# A nanobody against a Lactobacillus L7A family ribosomal protein

The surface in question belongs to an L7A family ribosomal protein from Lactobacillus. It takes in parts of two helices, the loop segments beside them and the end of the chain. The binder is a nanobody, with three recognition loops called CDR1, CDR2 and CDR3. Every structure and binding outcome described here is computed rather than measured.

Target sequence: MQNRQKALNLIGLSQKAGKLVSGFEIVSISVKAKKVKLIILAQDAQTDTTAKITKIGKQNNVSVITEFNSSEISQAIGKKRKVLGITDTGFGKALLQKIKEGV

Starting nanobody: QVQLQESGGGLVQAGGSLRLSCAASGRTSSIADMGWFRQAPGKEREFVAAIIRYGGDTNYADSVKGRFTISRDNAKNTVYLQMNSLKPEDTAVYYCAADYVIGNLENADYWGQGTQVTVSS

Structure prediction before any mutation:
Amino acid sequence: MQNRQKALNLIGLSQKAGKLVSGFEIVSISVKAKKVKLIILAQDAQTDTTAKITKIGKQNNVSVITEFNSSEISQAIGKKRKVLGITDTGFGKALLQKIKEGV
Amino acid sequence: QVQLQESGGGLVQAGGSLRLSCAASGRTSSIADMGWFRQAPGKEREFVAAIIRYGGDTNYADSVKGRFTISRDNAKNTVYLQMNSLKPEDTAVYYCAADYVIGNLENADYWGQGTQVTVSS
């Protein structure tokens, strides 16, 4: 199993643990409420969505990663989403570490 | 595990143009954000421009808006800085930066060695 699949499995686990929000509006609200520790933005998100989420992340000091496309995300969480928010520091740090190690 | 190599610097007269390139090699698939910083002698390094890998979103320092354009070629893992209407105050060493997180280039994990741009009046 490659680090990429381990990272996707971690995203799926964060959802099962109740530590993930998904969808542009819910993630945006949750970031502003300081509940989101890491934003995941699909590679194939529309330019407008990308610009809005990037701005929200910057304004609220929340990191944004773009390692995965929406197909991979959908497979990991069972929903078609282009924007996710991890709400747990532990899961967020673990995912960033796997991406830094190479996926 | 990412190496950045700048090129395209040089001496140019005020009002002229230069195009900088930054080629990334190594584990480039994780790069989410790339951009340019510059540092003049005796000054702090300052942000110039950034472009995210997907979606085409760009960001510019106010001092270069309308004159500089950042672009990318994802197939070549290369970003470009087109610098037009150059002024003597644009004289600096220009550094390429890359990071796996969007919006974190000030603290980027990867930096090039820099390329000198000199604009004479």

Residues are numbered sequentially along each chain, not by an antibody scheme. The starting nanobody has no reliably predicted position on the target and serves as the first running best. Each mutant is built on the running best and compared with it, and all changes are in the nanobody.

## Ser29Arg and Gly55Leu

The mutant with Ser29Arg in CDR1 and Gly55Leu in CDR2 is predicted to bind about as well as the running best. Both changes add bulk, but neither design settles into a dependable pose, so there are no contacts to compare. The starting design stays.

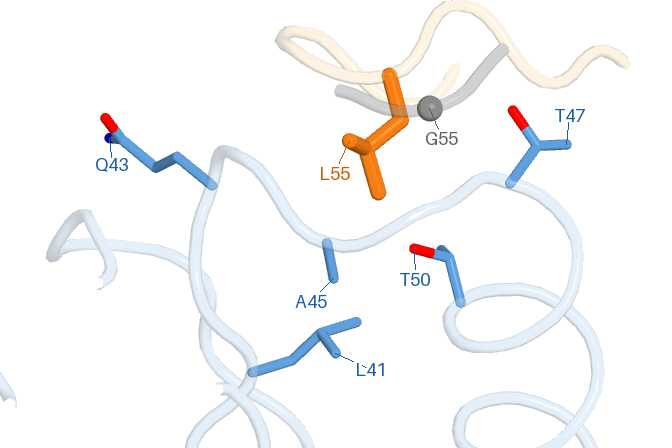
Gly55Leu is shown with target Leu41, Gln43, Ala45, Thr47 and Thr50, with the old side chain gray, the new one orange and target residues blue, as in all close-ups. These views use one predicted model apiece and draw its polar contacts as dashes; the discussion ignores those that don't recur across predictions.

## Gly55Ala

With Gly55Ala, the modelled interaction weakens. Alanine restricts the CDR2 backbone more than glycine does, but the pose remains uncertain and no contact accounts for the loss. Gly55 stays.

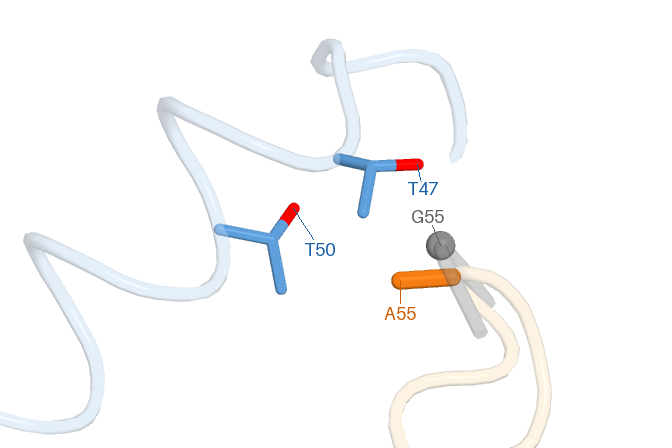
Gly55Ala is shown with target Thr47 and Thr50.

## Asp33Glu and Asp99Asn

Together, Asp33Glu and Asp99Asn appear to boost predicted binding, and a well-defined pose emerges. In CDR1, Glu33 forms a salt bridge with Lys58 on a target helix, perhaps helped by being one carbon longer than aspartate. Asn99 removes a charge from CDR3 and makes no lasting target contact. Neither can be credited alone, and both enter the running best.

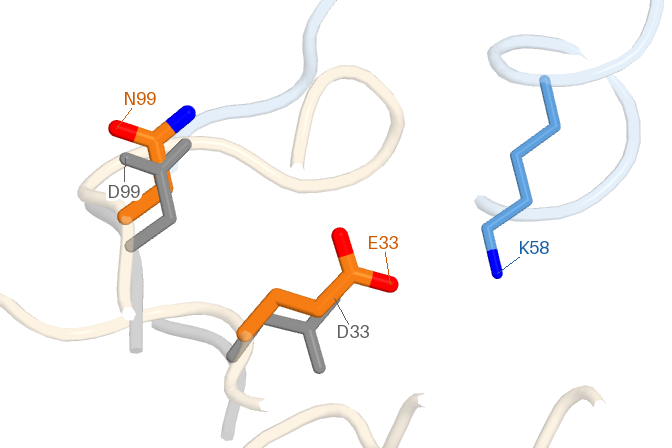
Asp33Glu and Asp99Asn are shown with target Lys58.

## Ser29Ile

The Ser29Ile mutant is predicted to bind far more weakly than the running best. Ser29 only grazes target Glu67, yet with isoleucine the defined pose disappears. A branched, nonpolar group may disturb the shape of CDR1, though so light a contact offers little explanation. Serine stays.

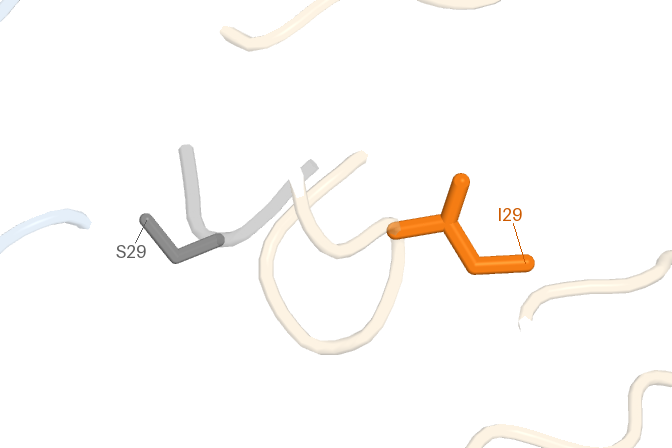
The Ser29Ile mutant is laid onto the earlier design's pose, with no target residue close enough to be drawn.

## Tyr100Trp

Tyr100Trp weakens the computed interaction. In CDR3, Tyr100 rests against target Ile99 and Lys100, and the larger tryptophan also reaches Leu96 on the same helix. Meanwhile, binder Ser30 loses its hydrogen bond to target Glu67, suggesting that the bigger ring shifts the fit elsewhere. Tyrosine stays.

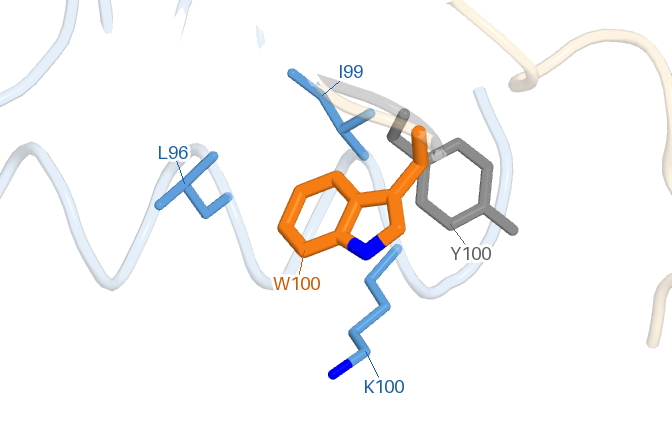
Tyr100Trp is shown with target Leu96, Ile99 and Lys100.

## Ser30Gly and Tyr54His

Ser30Gly with Tyr54His appears to compromise predicted binding. Gly30 still hydrogen-bonds to target Glu67, but has only its backbone to offer. In CDR2, Tyr54 lies against target Gln43 and hydrogen-bonds to it, while the smaller histidine keeps the packing and bonds to that residue's backbone. Either rearrangement could be costly, and neither change is kept.

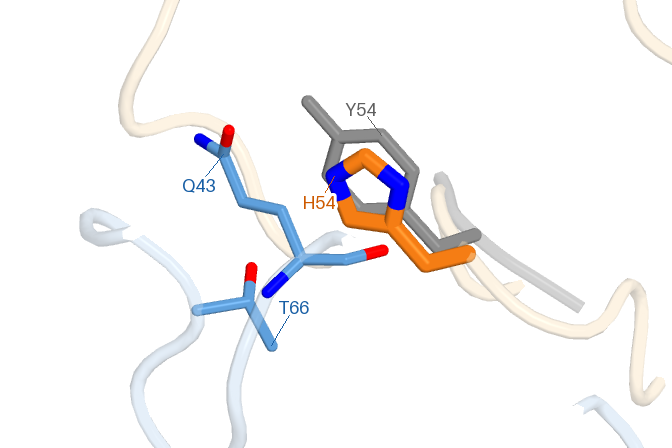
Tyr54His is shown with target Gln43 and Thr66.

## Ser30Thr

The predicted binding of the Ser30Thr mutant is on par with that of the running best. Threonine gives up the hydrogen bond to target Glu67 and merely brushes that residue, Ile99 and Gly102. Binder Arg27 gains a hydrogen bond to the backbone of target Glu101, which may compensate. Ser30 stays.

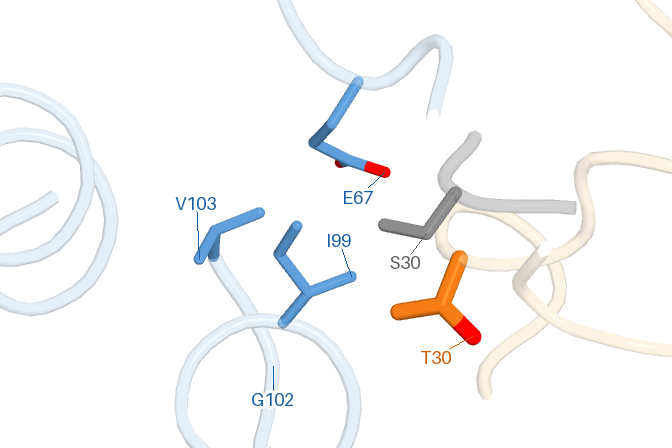
Ser30Thr is shown with target Glu67, Ile99, Gly102 and Val103.

## Arg27Gly and Val101Leu

With Arg27Gly and Val101Leu, the modelled interaction is greatly weakened and the pose becomes uncertain. Arg27 in CDR1 hydrogen-bonds to the backbone of target Ile99 and lies against Gly102, work that glycine has no side chain to do. In CDR3, leucine enlarges a valine already touching target Ser63. Lost anchoring, crowding or both may be responsible, and both changes are dropped.

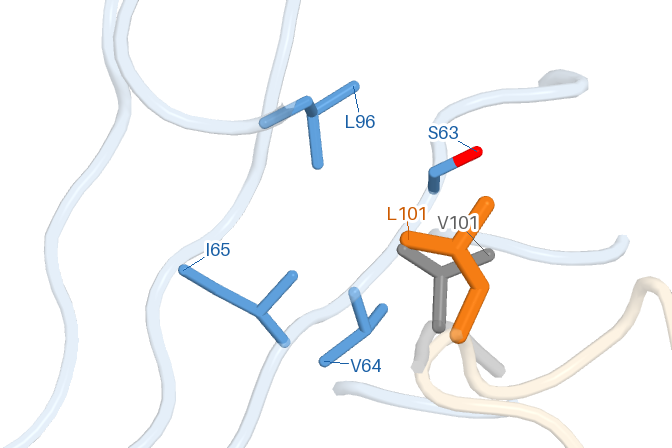
Val101Leu is shown with target Ser63, Val64, Ile65 and Leu96.

## Val101Ala

Val101Ala appears to improve predicted binding. Where valine presses on target Ser63, alanine lightly touches Ser63, Val64, Ile65 and Leu96. A lone methyl group probably lets CDR3 sit more comfortably against this largely nonpolar patch. Ala101 joins the running best.

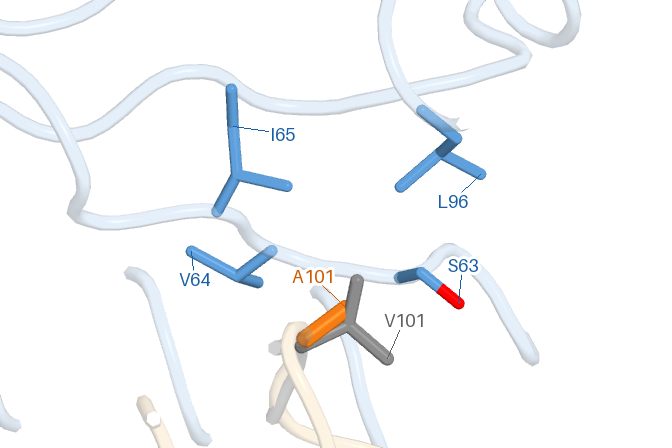
Val101Ala is shown with target Ser63, Val64, Ile65 and Leu96.

## Ser30Gly and Glu33Tyr

The mutant combining Ser30Gly and Glu33Tyr is predicted to bind much more weakly than the running best. Gly30 again reaches target Glu67 through its backbone, while uncharged Tyr33 forfeits the salt bridge to target Lys58 and finds no steady partner. Binder Tyr54 loses its packing on target Thr66, although binder Ile102 gains contact with target Thr54. The missing charge pair is a plausible cause, but it is not isolated. Neither change is kept.

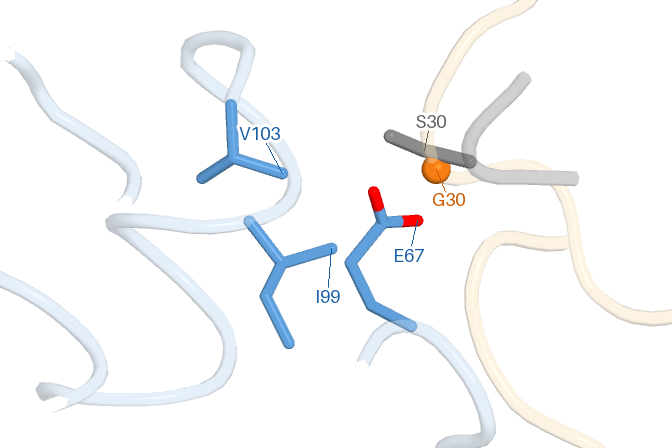
Ser30Gly is shown with target Glu67, Ile99 and Val103.

## Ala101Ser

Ala101Ser weakens the modelled interaction. Serine skims the same target residues as alanine: Ser63, Val64, Ile65 and Leu96. The difference is probably chemical, since a hydroxyl here may shed water without gaining a hydrogen bond in return. Alanine stays.

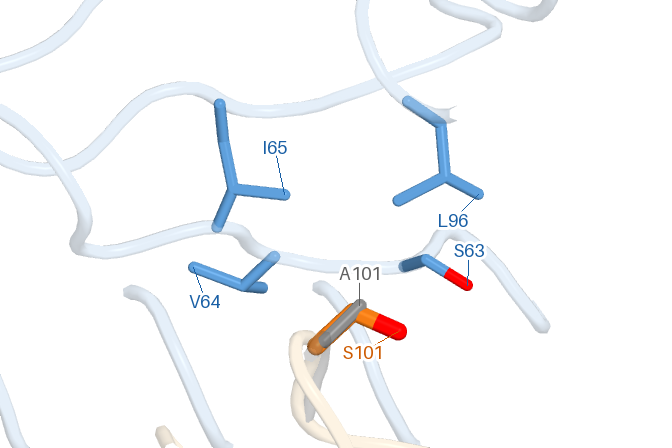
Ala101Ser is shown with target Ser63, Val64, Ile65 and Leu96.

## Asp57Ile

Asp57Ile appears to boost computed binding. Both residues at this CDR2 position lie against Ala51 on a target helix, whose methyl group should suit a hydrocarbon better than a carboxylate. Binder Ile102 also comes to rest on target Thr54. Ile57 is carried forward.

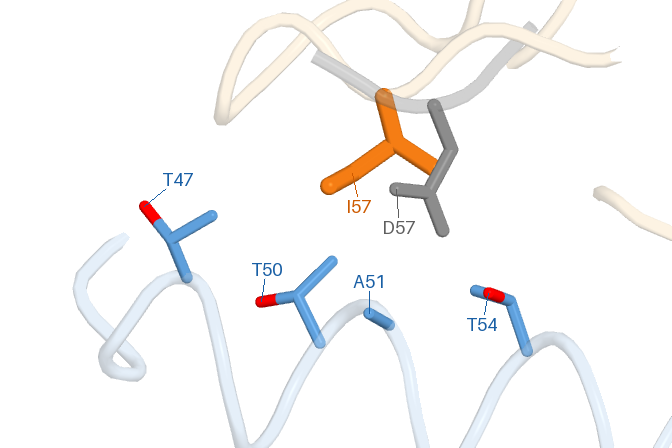
Asp57Ile is shown with target Thr47, Thr50, Ala51 and Thr54.

## Ala32Val

The Ala32Val mutant is expected to bind far more weakly than the running best. Both side chains at this CDR1 position only graze target Thr66, and binder Ile57 even gains packing on target Thr50. The contacts do not explain the drop, though the loop may lack room for a branched residue. Alanine stays.

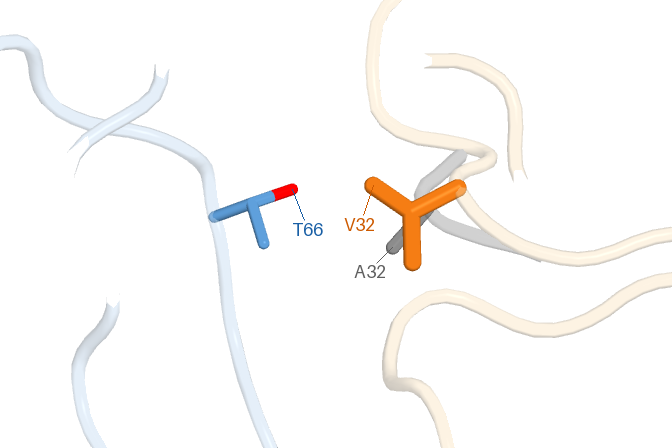
Ala32Val is shown with target Thr66.

## Asp109Asn

With Asp109Asn, the predicted interaction weakens. Asp109 in CDR3 forms a salt bridge with target Lys100, whereas asparagine scarcely meets the lysine. The two side chains are nearly the same shape, which points to the charge as the useful feature. Aspartate stays.

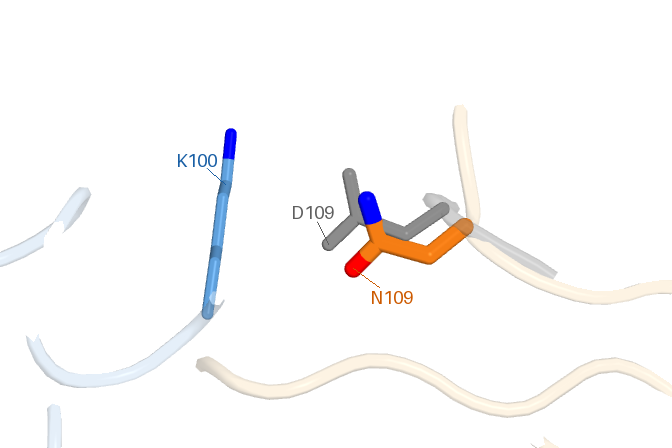
Asp109Asn is shown with target Lys100.

## Gly103Glu

Gly103Glu appears neutral for predicted binding. Gly103 in CDR3 has no persistent target contact, while glutamate lies against target Ser63 and hydrogen-bonds to it. The cost of ordering and partly desolvating a long, charged side chain may cancel that gain. Glycine stays.

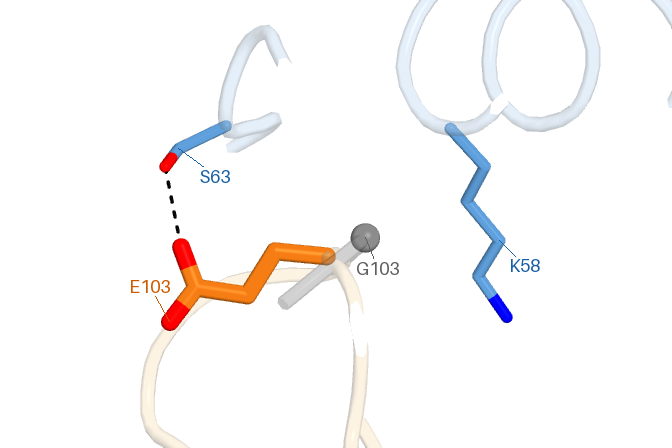
Gly103Glu is shown with target Lys58 and Ser63.

## Ala101Gly

The Ala101Gly mutant has much weaker predicted binding than the running best. Glycine keeps faint contact with target Val64 and Ile65 but loses Ser63 and Leu96, and new packing of binder Ile57 on target Thr50 does not rescue it. Removing the methyl probably leaves a gap and loosens CDR3. Alanine stays, apparently balancing the bulk of valine against the absence of a side chain.

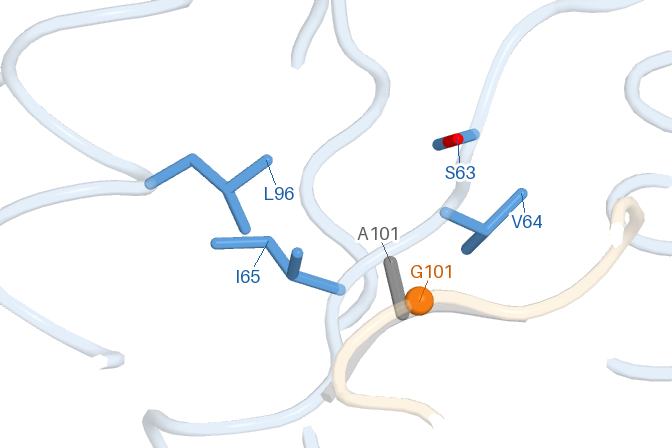
Ala101Gly is shown with target Ser63, Val64, Ile65 and Leu96.

## Ile52Thr

Ile52Thr greatly strengthens the modelled interaction. Ile52 in CDR2 brushes target Thr50 and Thr54, and threonine brushes only Thr54. Binder Ile57 now packs on both target threonines as well as Ala51, while binder Ile102 loses its packing on target Thr54. The smaller residue may let CDR2 settle against the helix, helping mainly through a neighbor. Thr52 enters the running best.

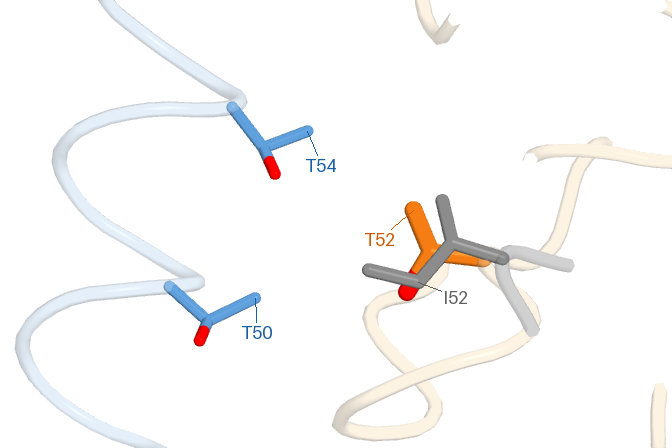
Ile52Thr is shown with target Thr50 and Thr54.

## Ala32Asn

Ala32Asn appears to compromise predicted binding severely. Asparagine turns a glancing contact with target Thr66 into a hydrogen bond. However, binder Arg27 loses its bond to the backbone of target Ile99 and its packing on Gly102, and binder Tyr54 no longer rests on target Thr66. As with valine, extra bulk seems poorly tolerated here. Alanine stays.

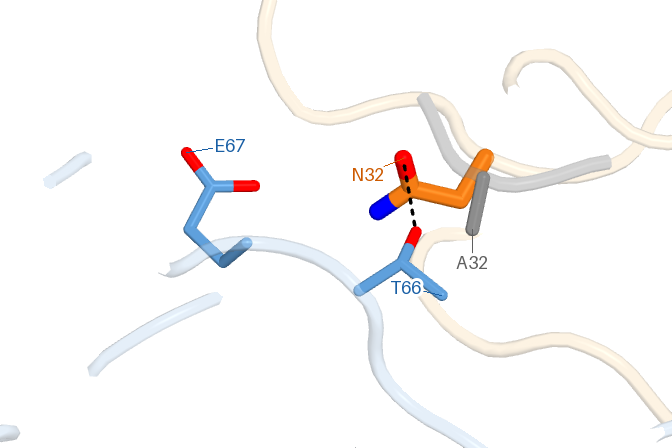
Ala32Asn is shown with target Thr66 and Glu67.

## Tyr54Asp and Ile57Leu

The mutant with Tyr54Asp and Ile57Leu is predicted to bind more weakly than the running best. Asp54 hydrogen-bonds to target Thr66, but gives up tyrosine's bond to Gln43 and its packing on both residues. Leu57 covers target Thr50, Ala51 and Thr54 as isoleucine does, and binder Asp109 gains packing on target Lys100. Loss of the ring is the likelier cause, though leucine may contribute. Neither change is kept.

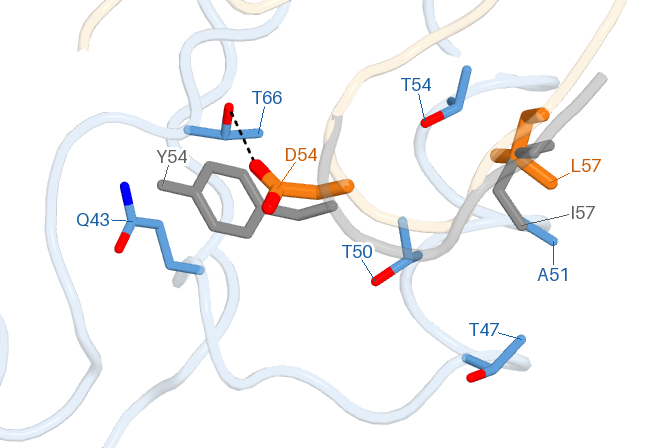
Ile57Leu and Tyr54Asp are shown with target Gln43, Thr47, Thr50, Ala51, Thr54 and Thr66.

## The resulting nanobody

The best design overall carries Asp33Glu, Ile52Thr, Asp57Ile, Asp99Asn and Val101Ala. It has a confidently modelled interface and is predicted to bind far better than the starting nanobody.

Final nanobody: QVQLQESGGGLVQAGGSLRLSCAASGRTSSIAEMGWFRQAPGKEREFVAAITRYGGITNYADSVKGRFTISRDNAKNTVYLQMNSLKPEDTAVYYCAANYAIGNLENADYWGQGTQVTVSS

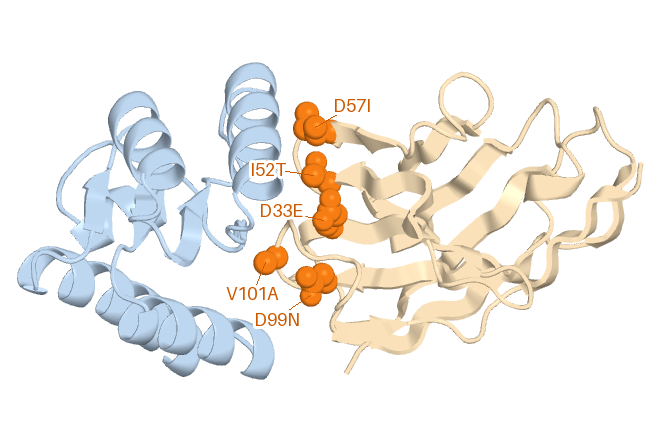
The whole final complex is shown with the target pale blue, the binder pale orange and the side chains that differ from the start as orange spheres.

## What this target wants from a binder

The predictions favor acidic partners for two target lysines: binder Glu33 for Lys58, which also hydrogen-bonds to binder Asn59, and binder Asp109 for Lys100, against which binder Tyr100 packs. They favor a nonpolar residue such as isoleucine at binder position 57, covering target Thr50, Ala51 and Thr54, with the modestly sized threonine at binder position 52.

In the model, binder Tyr54 spans target Gln43 and Thr66, and binder Ser30 hydrogen-bonds to target Glu67, though threonine serves about as well at position 30. The target's backbone also offers holds. Binder Arg27 bonds to it at Ile99 and Lys100, and binder Ile102 packs on target Val64 while pairing with it backbone to backbone.

Alanine is favored at binder positions 32 and 101. The predictions argue against enlarging position 32, using valine, serine or glycine at 101, placing isoleucine at 29 or tryptophan at 100, and removing the charge at 109. On this surface, an extra contact is no guarantee of better predicted binding, and a smaller side chain can help where it appears to let its neighbors fit.